# Side-chain recognition between a minibinder and a GIY-YIG domain protein

The target was a GIY-YIG catalytic domain-containing protein from Mycobacteriaceae: MDAVARVLAGLSAARSQLADLNAPAAPGVYAFFLRDPGALPGLDESADGIVYIGLSTNLAQRDVDTHFRAGQSGFSTLRRTLGALLIADLGLQPRPRGFGASDSNYRSYRFDEAGEERRSAWMRGHLDVAVQPVADPKQLERALVAIARPPLNLTLWANPDAAAIKAARKACVAAARAAENR

The starting design was a 64-residue minibinder: DKEKEIKNLFYFPLEDFGELPKFKDFEKVFQKFYDFYKKNSKYPDEIDDDEFERLVKEFLLLNQ

Co-folded model of the target and the binder:
């Protein structure tokens, strides 16, 4: 088993709920796993349930927590993607970010306050997390994504669902813009 | 203007970390990021959100 496959297996074996995660203050990669097959509507299942791989400059910092926190949605494409995919199941209402009138105010949409909490609760209820500290996380992230082909990673591999996911996010951008005009 | 939009989008990760630089300091950090972005982005005419997020994280890793 090569070194990258060994890391991927180690991540899968170490996965836990976010509340149980004890991440070191070091750069590294993190992975999210779907606990319940079929919980993400319209996406092909990946091997071992892995749905997302990312890098962090400090695993103990808020990079991982940002994905789970209500109201911390502006930078995370993962949160925007999950919201777009779960909009009907969770009754989410896209809203402008609230920062200015530029396109970024809508590209970085949020959801209504109760919806943000429902999305965060969904993530806590359906996702496990694991981390791997490493000094050079960029190369490891690229290698892991190439092998694991996570359905929610839209870069670093030729994801067949990328166009559909981007279309779903564009619909949320349009809805956020429409909500401001009311 | 694409540069202005990239600047607004770059502001959000700094806000999310709770350590927004003063405007003068933000301008210097943004210019470094924008140079990095122009050299590394595959989308010369538009912003791809997923690439943008990856490049911000790679920039922050290089500039710790």
């Amino acid at each position: 088993m090569d070194a990258v496959a060994r890391v991927l297996a180690g991540l899968s074996a170490a996965r836990s709920q976010l509340a149980d995660l004890n991440a070191p203050a070091a750069p590294g990669v993190y992975a999210f796993f779907l606990r319940d097959p079929g919980a993400l509507p319209g996406l092909d299942e990946s091997a071992d349930g892995i749905v997302y791989i990312g890098l962090s400059t400090n695993l103990a910092q808020r990079d991982v927590d940002t994905h789970f926190r209500a109201g911390q949605s502006g930078f995370s494409t993962l949160r925007r993607t999950l919201g777009a995919l779960l909009i009907a199941d969770l009754g989410l209402q896209p809203r402008p970010r609230g920062f200015g009138a530029s396109d970024s105010n809508y590209r970085s949409y949020r959801f209504d306050e109760a919806g943000e909490e429902r999305r965060s609760a969904w993530m806590r209820g359906h996702l496990d997390v694991a981390v791997q500290p490493v000094a050079d996380p960029k190369q490891l992230e690229r290698a892991l994504v190439a092998i694991a082909r996570p359905p929610l990673n839209l870069t670093l591999w030729a994801n067949p669902d990328a166009a559909a996911i981007k279309a779903a996010r564009k619909a949320c951008v349009a809805a956020a813009r429409a909500a401001e005009n009311r | 203007d694409k540069e202005k939009e990239i600047k607004n989008l770059f502001y959000f990760p700094l806000e999310d970390f709770g350590e927004l630089p003063k405007f003068k300091d933000f301008e210097k950090v943004f210019q470094k990021f924008y140079d990095f972005y122009k050299k590394n982005s595959k989308y010369p005419d538009e912003i791809d959100d997923d690439e943008f997020e990856r490049l911000v994280k790679e920039f922050l890793l290089l500039n710790q």

The site was rich in basic residues. The binder's first helix lay against target Phe75, Arg97 and the stretch from Asp103 to Ser108. Its third helix ran from target Arg80, Arg107 and Arg169, past Thr77, to Lys138, Pro137 and Thr57.

All structures and outcomes here were computed by a prediction model, and none was confirmed by experiment. Each mutant was made from, and compared with, the incumbent, the best binder up to that point.

1. The Phe12Tyr mutant's affinity was estimated to be close to the incumbent's. In the first helix, the phenylalanine had rested against target Arg97, Ser104 and Ser108. Tyrosine kept this packing and added a hydrogen bond to Ser104. Such a bond competes with bonds to water, which may be why it brought no net gain.

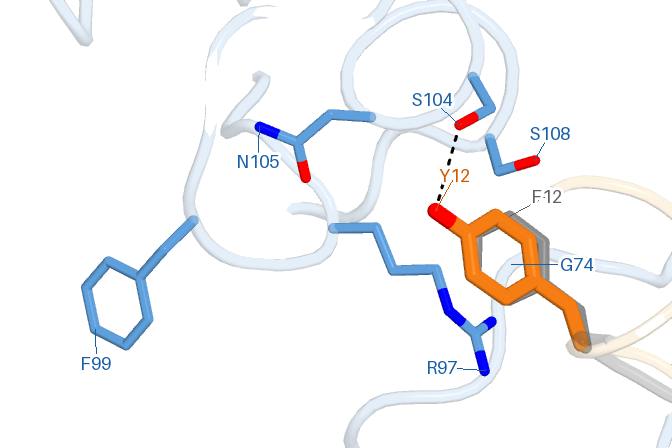
Phe12Tyr near target Arg97, Ser104 and Ser108, with the old side chain gray, the new one orange and target residues blue. Here and below, any dashes link polar atoms that lie close in one sampled model; the text counts only contacts that most of the models share.

2. The Arg54Thr mutant was predicted to engage the target about as strongly as the incumbent did. This third-helix arginine had packed against target Leu156 while lying near the like charge of Arg142. Threonine only grazed target Thr155, so lost packing and relieved repulsion may have cancelled.

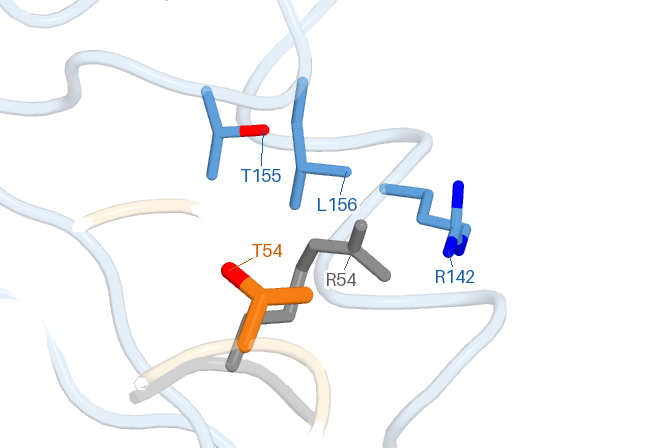
Arg54Thr with target Arg142, Thr155 and Leu156.

3. From what the model said, Glu15Tyr, Asp50Glu and Glu53Arg together likely diminished binding greatly. No reliable pose emerged, leaving the new contacts unknown. Binder Glu15 and Asp50 had formed salt bridges with target Arg97 and Arg169, respectively, and Glu53 had hydrogen-bonded to target Thr77. Removing acids and adding an arginine plausibly suited the basic surface poorly, but no single substitution could be blamed.

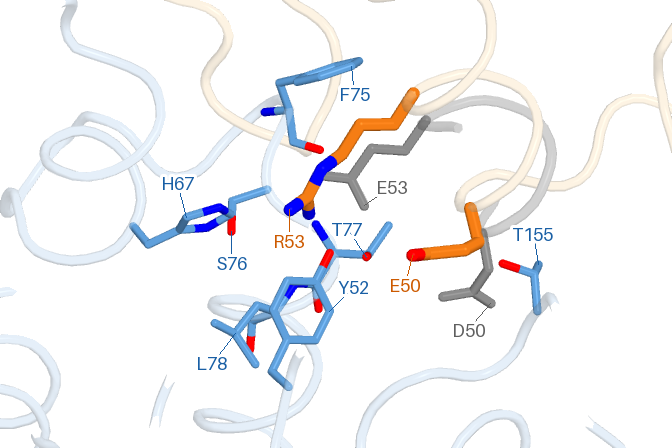
Glu53Arg and Asp50Glu laid onto the earlier pose, with target Phe75, Thr77 and Thr155.

4. According to the prediction, the Glu53Val mutant bound far worse than the incumbent, and its placement was uncertain. The glutamate had reached from the third helix to lie against target Phe75 and Thr77, hydrogen-bonding to both the side chain and backbone of Thr77. Valine is short and cannot offer those bonds, which suggested that this glutamate was a polar anchor.

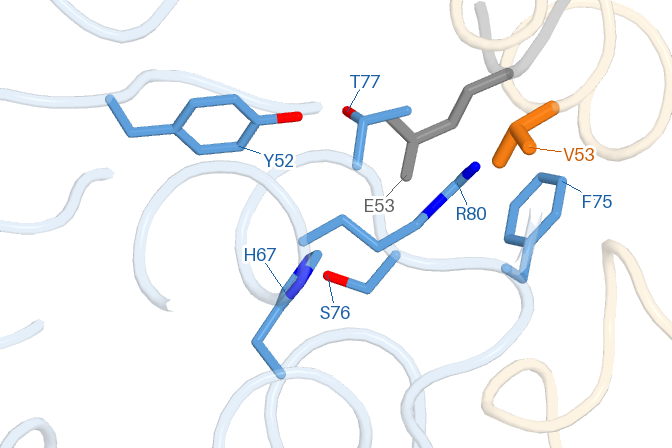
Glu53Val laid onto the earlier pose, with target Phe75, Ser76 and Thr77.

5. When Leu61Arg was modeled, the complex was greatly destabilized, and no dependable arrangement was found. Near the end of the third helix, the leucine had nestled against target Thr57 and Pro137. A long, charged side chain probably fitted this small nonpolar patch badly, particularly with target Lys138 nearby.

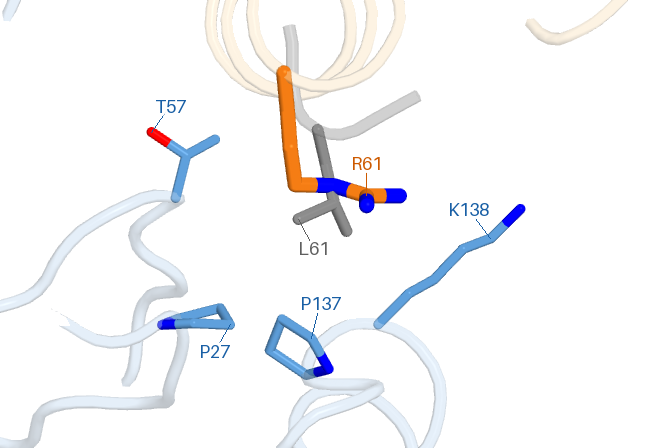
Leu61Arg laid onto the earlier pose, with target Thr57, Pro137 and Lys138.

6. The affinity of the Lys57Asn mutant was estimated to be near that of the incumbent. The third-helix lysine had hydrogen-bonded to target Tyr30 and lain across Leu55 and Phe75, whereas asparagine merely brushed target Leu55, Thr57 and Asp63. The lysine's contacts apparently contributed little on balance.

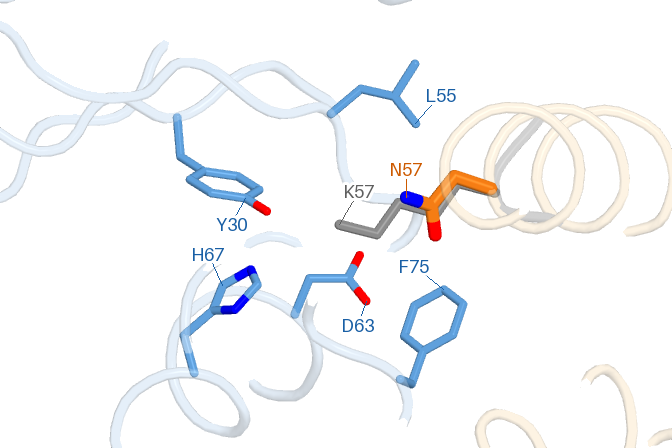
Lys57Asn with target Tyr30, Leu55, Asp63 and Phe75.

7. In the model, the Tyr11Leu mutant engaged the target about as strongly as the incumbent did. Neither side chain at this first-helix position made lasting contact with the target, consistent with a position outside the working interface.

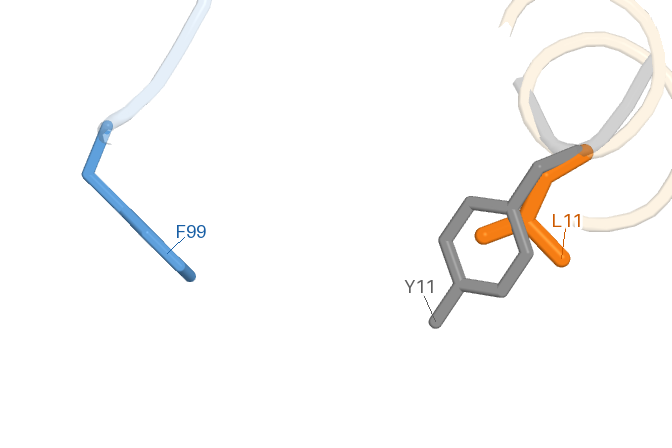
Tyr11Leu with target Phe99.

8. The model indicated that Asp16His, Asp50Glu and Glu53Met likely weakened binding severely. Binder His16 gave up the aspartate's salt bridge to target Arg97 and met Thr66 and Phe75 instead. Binder Glu50 kept the bridge to target Arg169, but Met53 lost the hydrogen bonds to target Thr77. The result fitted a need for polar bonding at position 53, although the other substitutions could have contributed.

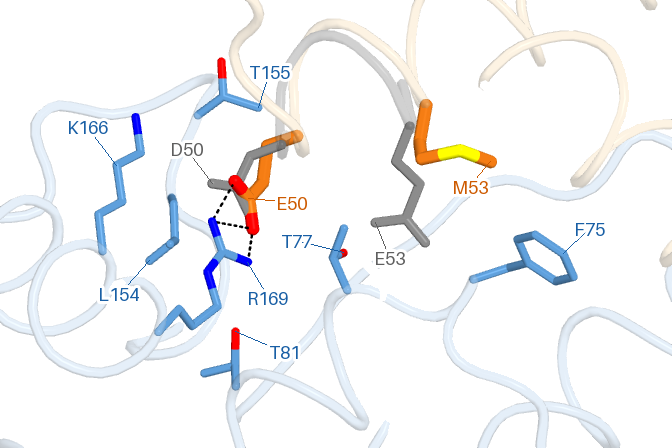
Asp50Glu and Glu53Met with target Phe75, Thr77, Leu154 and Arg169.

9. According to the prediction, the Glu5Asp mutant bound essentially no differently from the incumbent. Early in the first helix, both acids hydrogen-bonded to the backbone of target Asp103 and Ser104. Aspartate added a bond to target Ser102 but lay close to the negative charge of Asp103, perhaps an even trade.

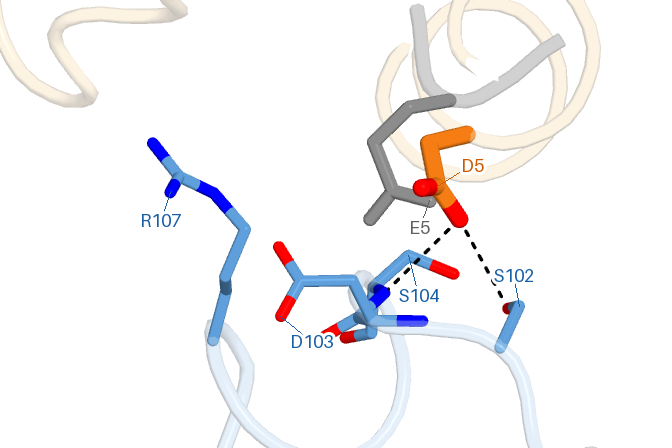
Glu5Asp with target Ser102, Asp103 and Ser104.

10. When Glu53Asp, Lys57Phe and Glu58Lys were modeled, the complex was strongly destabilized. Binder Asp53 still bonded to target Thr77 but no longer lay against Phe75, and binder Phe57 found no steady partner. The charge reversal at binder position 58 removed salt bridges to target Lys138 and Arg142. That reversal was a plausible cause, though it was not tested alone.

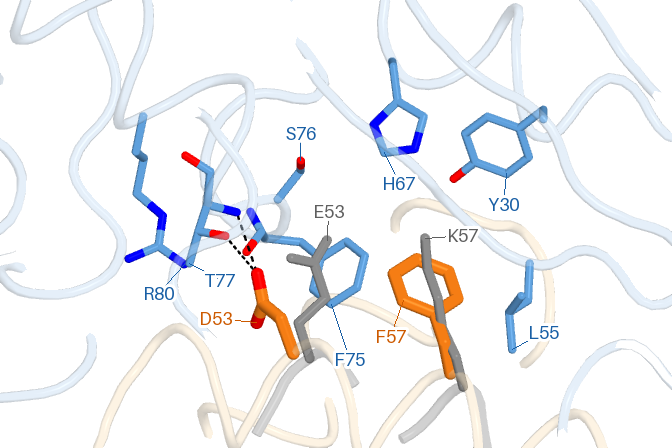
Glu53Asp and Lys57Phe with target Tyr30, Leu55, Phe75 and Thr77.

11. The mutant carrying Glu5Lys, Phe12Val and Val56Thr had an estimated affinity similar to the incumbent's. Binder Lys5 lost the glutamate's backbone contacts, and Val12 left target Ser104 and Ser108 for Gly74 and Phe75 while staying against Arg97. Binder Thr56 packed against target Phe75 as valine had. These positions seemed tolerant, although opposing effects could have been hidden.

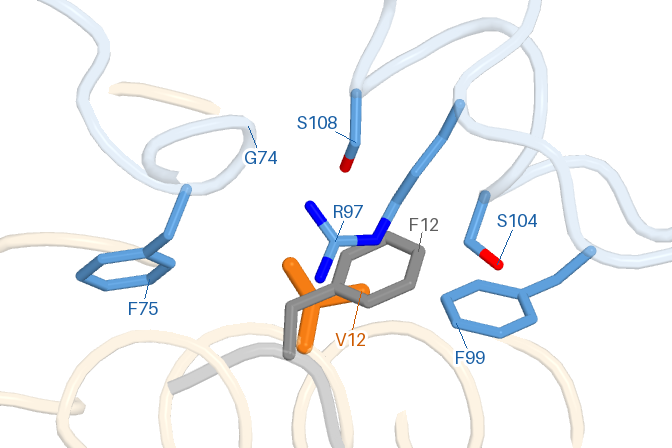
Phe12Val with target Gly74, Phe75, Arg97 and Ser104.

12. The Phe17Leu mutant was predicted to engage the target more strongly than the incumbent did, and it became the new incumbent. The first-helix phenylalanine had scarcely reached target Asp63, whereas leucine settled against Asp63, Thr66 and Phe75. Binder Pro13 and Asp16 gained packing against target Gly74 and Phe75, respectively, while some contacts of binder Glu5 and Glu53 lapsed. The smaller, more flexible side chain probably let this end of the helix seat more closely.

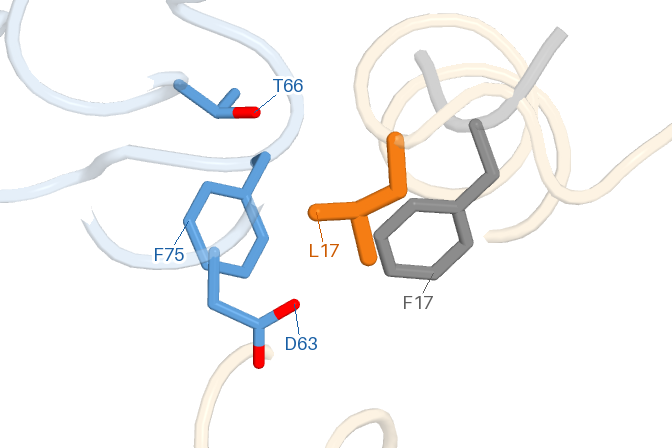
Phe17Leu with target Asp63, Thr66 and Phe75.

13. From what the model said, Leu60His likely reduced binding sharply. Both side chains at this third-helix position only skimmed target Thr57, so direct contacts did not explain the loss. The pose shifted, however, and binder Leu9 and Phe12 lost packing against the target. The leucine may have helped hold the binder's helices in register.

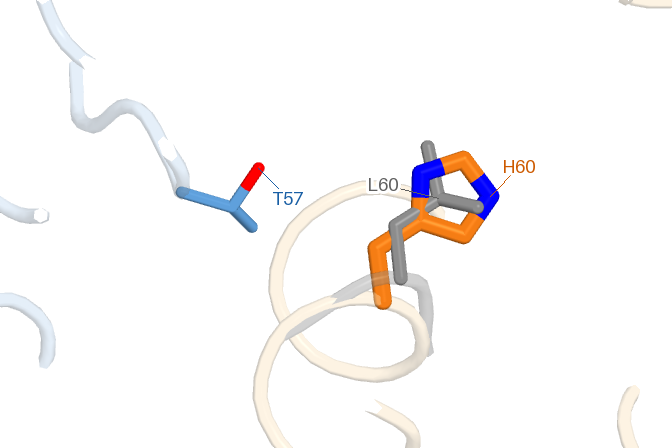
Leu60His with target Thr57.

14. According to the prediction, the mutant with Phe12Ala, Leu17Thr and Glu53Gln bound worse than the incumbent. Binder Ala12 and Thr17 retained only glancing contacts, and binder Glu15 lost its salt bridge to target Arg97. Binder Gln53 preserved the hydrogen bonds to target Tyr52 and Thr77, though without the charge. Poorer first-helix packing and the missing acid were both possible causes.

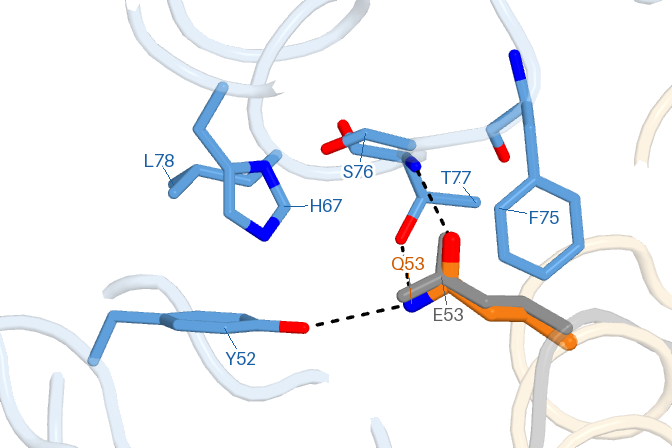
Glu53Gln with target Tyr52, Phe75 and Thr77.

15. When Asp16Ser, Arg54Leu and Glu58Leu were modeled, the complex was greatly destabilized. The binder adopted a different pose, in which none of the new residues held onto the target. Binder Asp16 had bonded to target Arg97 and the backbone of Gly74 and Phe75, and binder Glu58 had paired with target Lys138 and Arg142. Since Arg54 had earlier been replaceable, the lost acids were the likelier explanation.

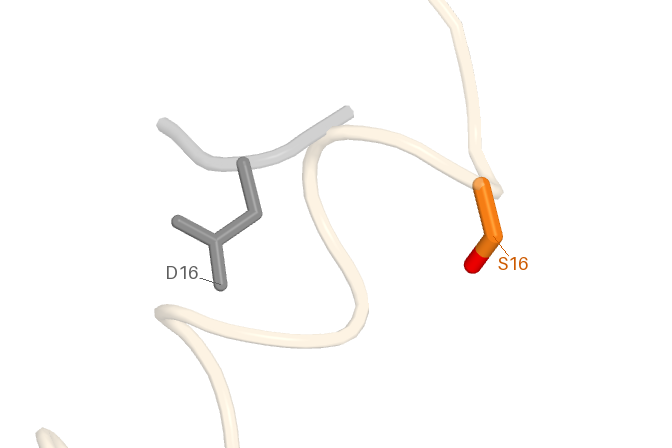
Asp16Ser with the old binder laid onto the new pose, where no target residue was close enough to draw.

16. The affinity of the mutant combining Phe12Tyr, Pro13Glu and Pro21Asp was estimated to be higher than the incumbent's, and all three substitutions were carried forward. Binder Pro13 had lain against target Gly74 and Phe75; glutamate instead formed a hydrogen bond to Ser76 and a salt bridge to Arg80. Binder Tyr12 kept the ring's packing and bonded to target Asn105, while loop position 21 remained out of contact. Binder Asp16 now made backbone-to-backbone bonds with target Gly74 and Phe75. Phe12Tyr had been neutral on the starting design, so Pro13Glu was a plausible contributor, but its effect was not isolated.

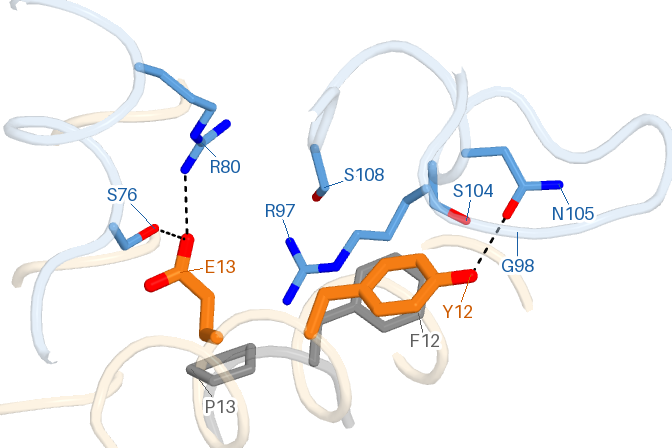
Phe12Tyr and Pro13Glu with target Ser76, Arg80, Arg97 and Asn105.

17. The mutant bearing Asp16Gln, Leu17Ser and Arg54Val was predicted to engage the target less strongly than the incumbent did. Binder Gln16 merely packed against target Arg97, losing the salt bridges to Arg79 and Arg97 and the backbone bonds. Binder Leu17 had by now made only light contact, as did serine. Binder Val54 stayed against target Leu156 but lacked the salt bridge that arginine had acquired with Glu141. The loss at position 16 seemed the most substantial, without being separable from the others.

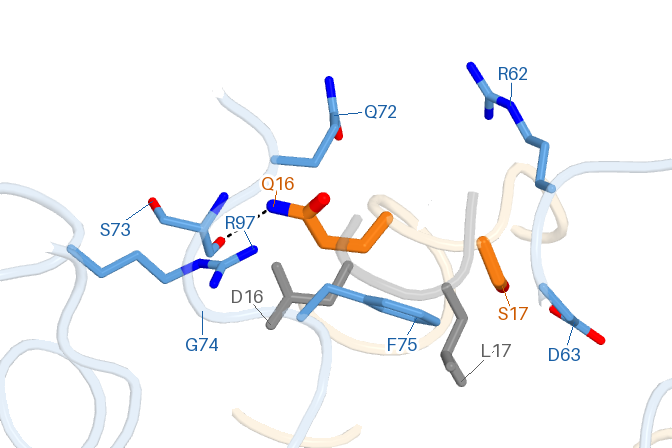
Asp16Gln and Leu17Ser with target Arg62, Asp63, Gly74, Phe75 and Arg97.

The best design overall was mutant 16, which carried Phe12Tyr, Pro13Glu, Phe17Leu and Pro21Asp. It had a confidently modeled interface and was predicted to bind far better than the starting design.

Its sequence was: DKEKEIKNLFYYELEDLGELDKFKDFEKVFQKFYDFYKKNSKYPDEIDDDEFERLVKEFLLLNQ

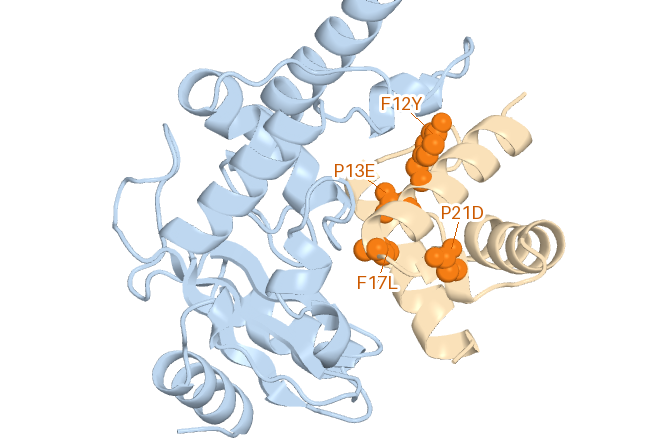
The final complex, with the target pale blue, the binder pale orange and the side chains that differ from the start as orange spheres.

The predictions favored a binder that met this basic surface with well-placed acids. The clearest case was binder Glu53, bonded to target Thr77: valine alone was very damaging, and every combination that replaced the glutamate also fared worse. Binder Asp16, facing target Arg79 and Arg97, and Glu58, facing Lys138 and Arg142, appeared worth keeping, as did Glu13 against Arg80, although this evidence came from combined substitutions. Binder Glu15, Asp48, Asp49 and Asp50 completed the modeled salt bridges, but their individual worth was not established.

The predictions also favored leucine at binder position 61, against target Thr57 and Pro137, at position 60, and over phenylalanine at position 17. Position 12 accepted either phenylalanine or tyrosine against target Arg97, and valine in one combination. Positions 5, 11, 54, 56 and 57 each tolerated some change. The changes to avoid were removing or reversing the acids that faced target arginines and lysines in the core of the site, losing the polar bonds to Thr77, and putting charged or polar side chains in place of binder Leu60 and Leu61.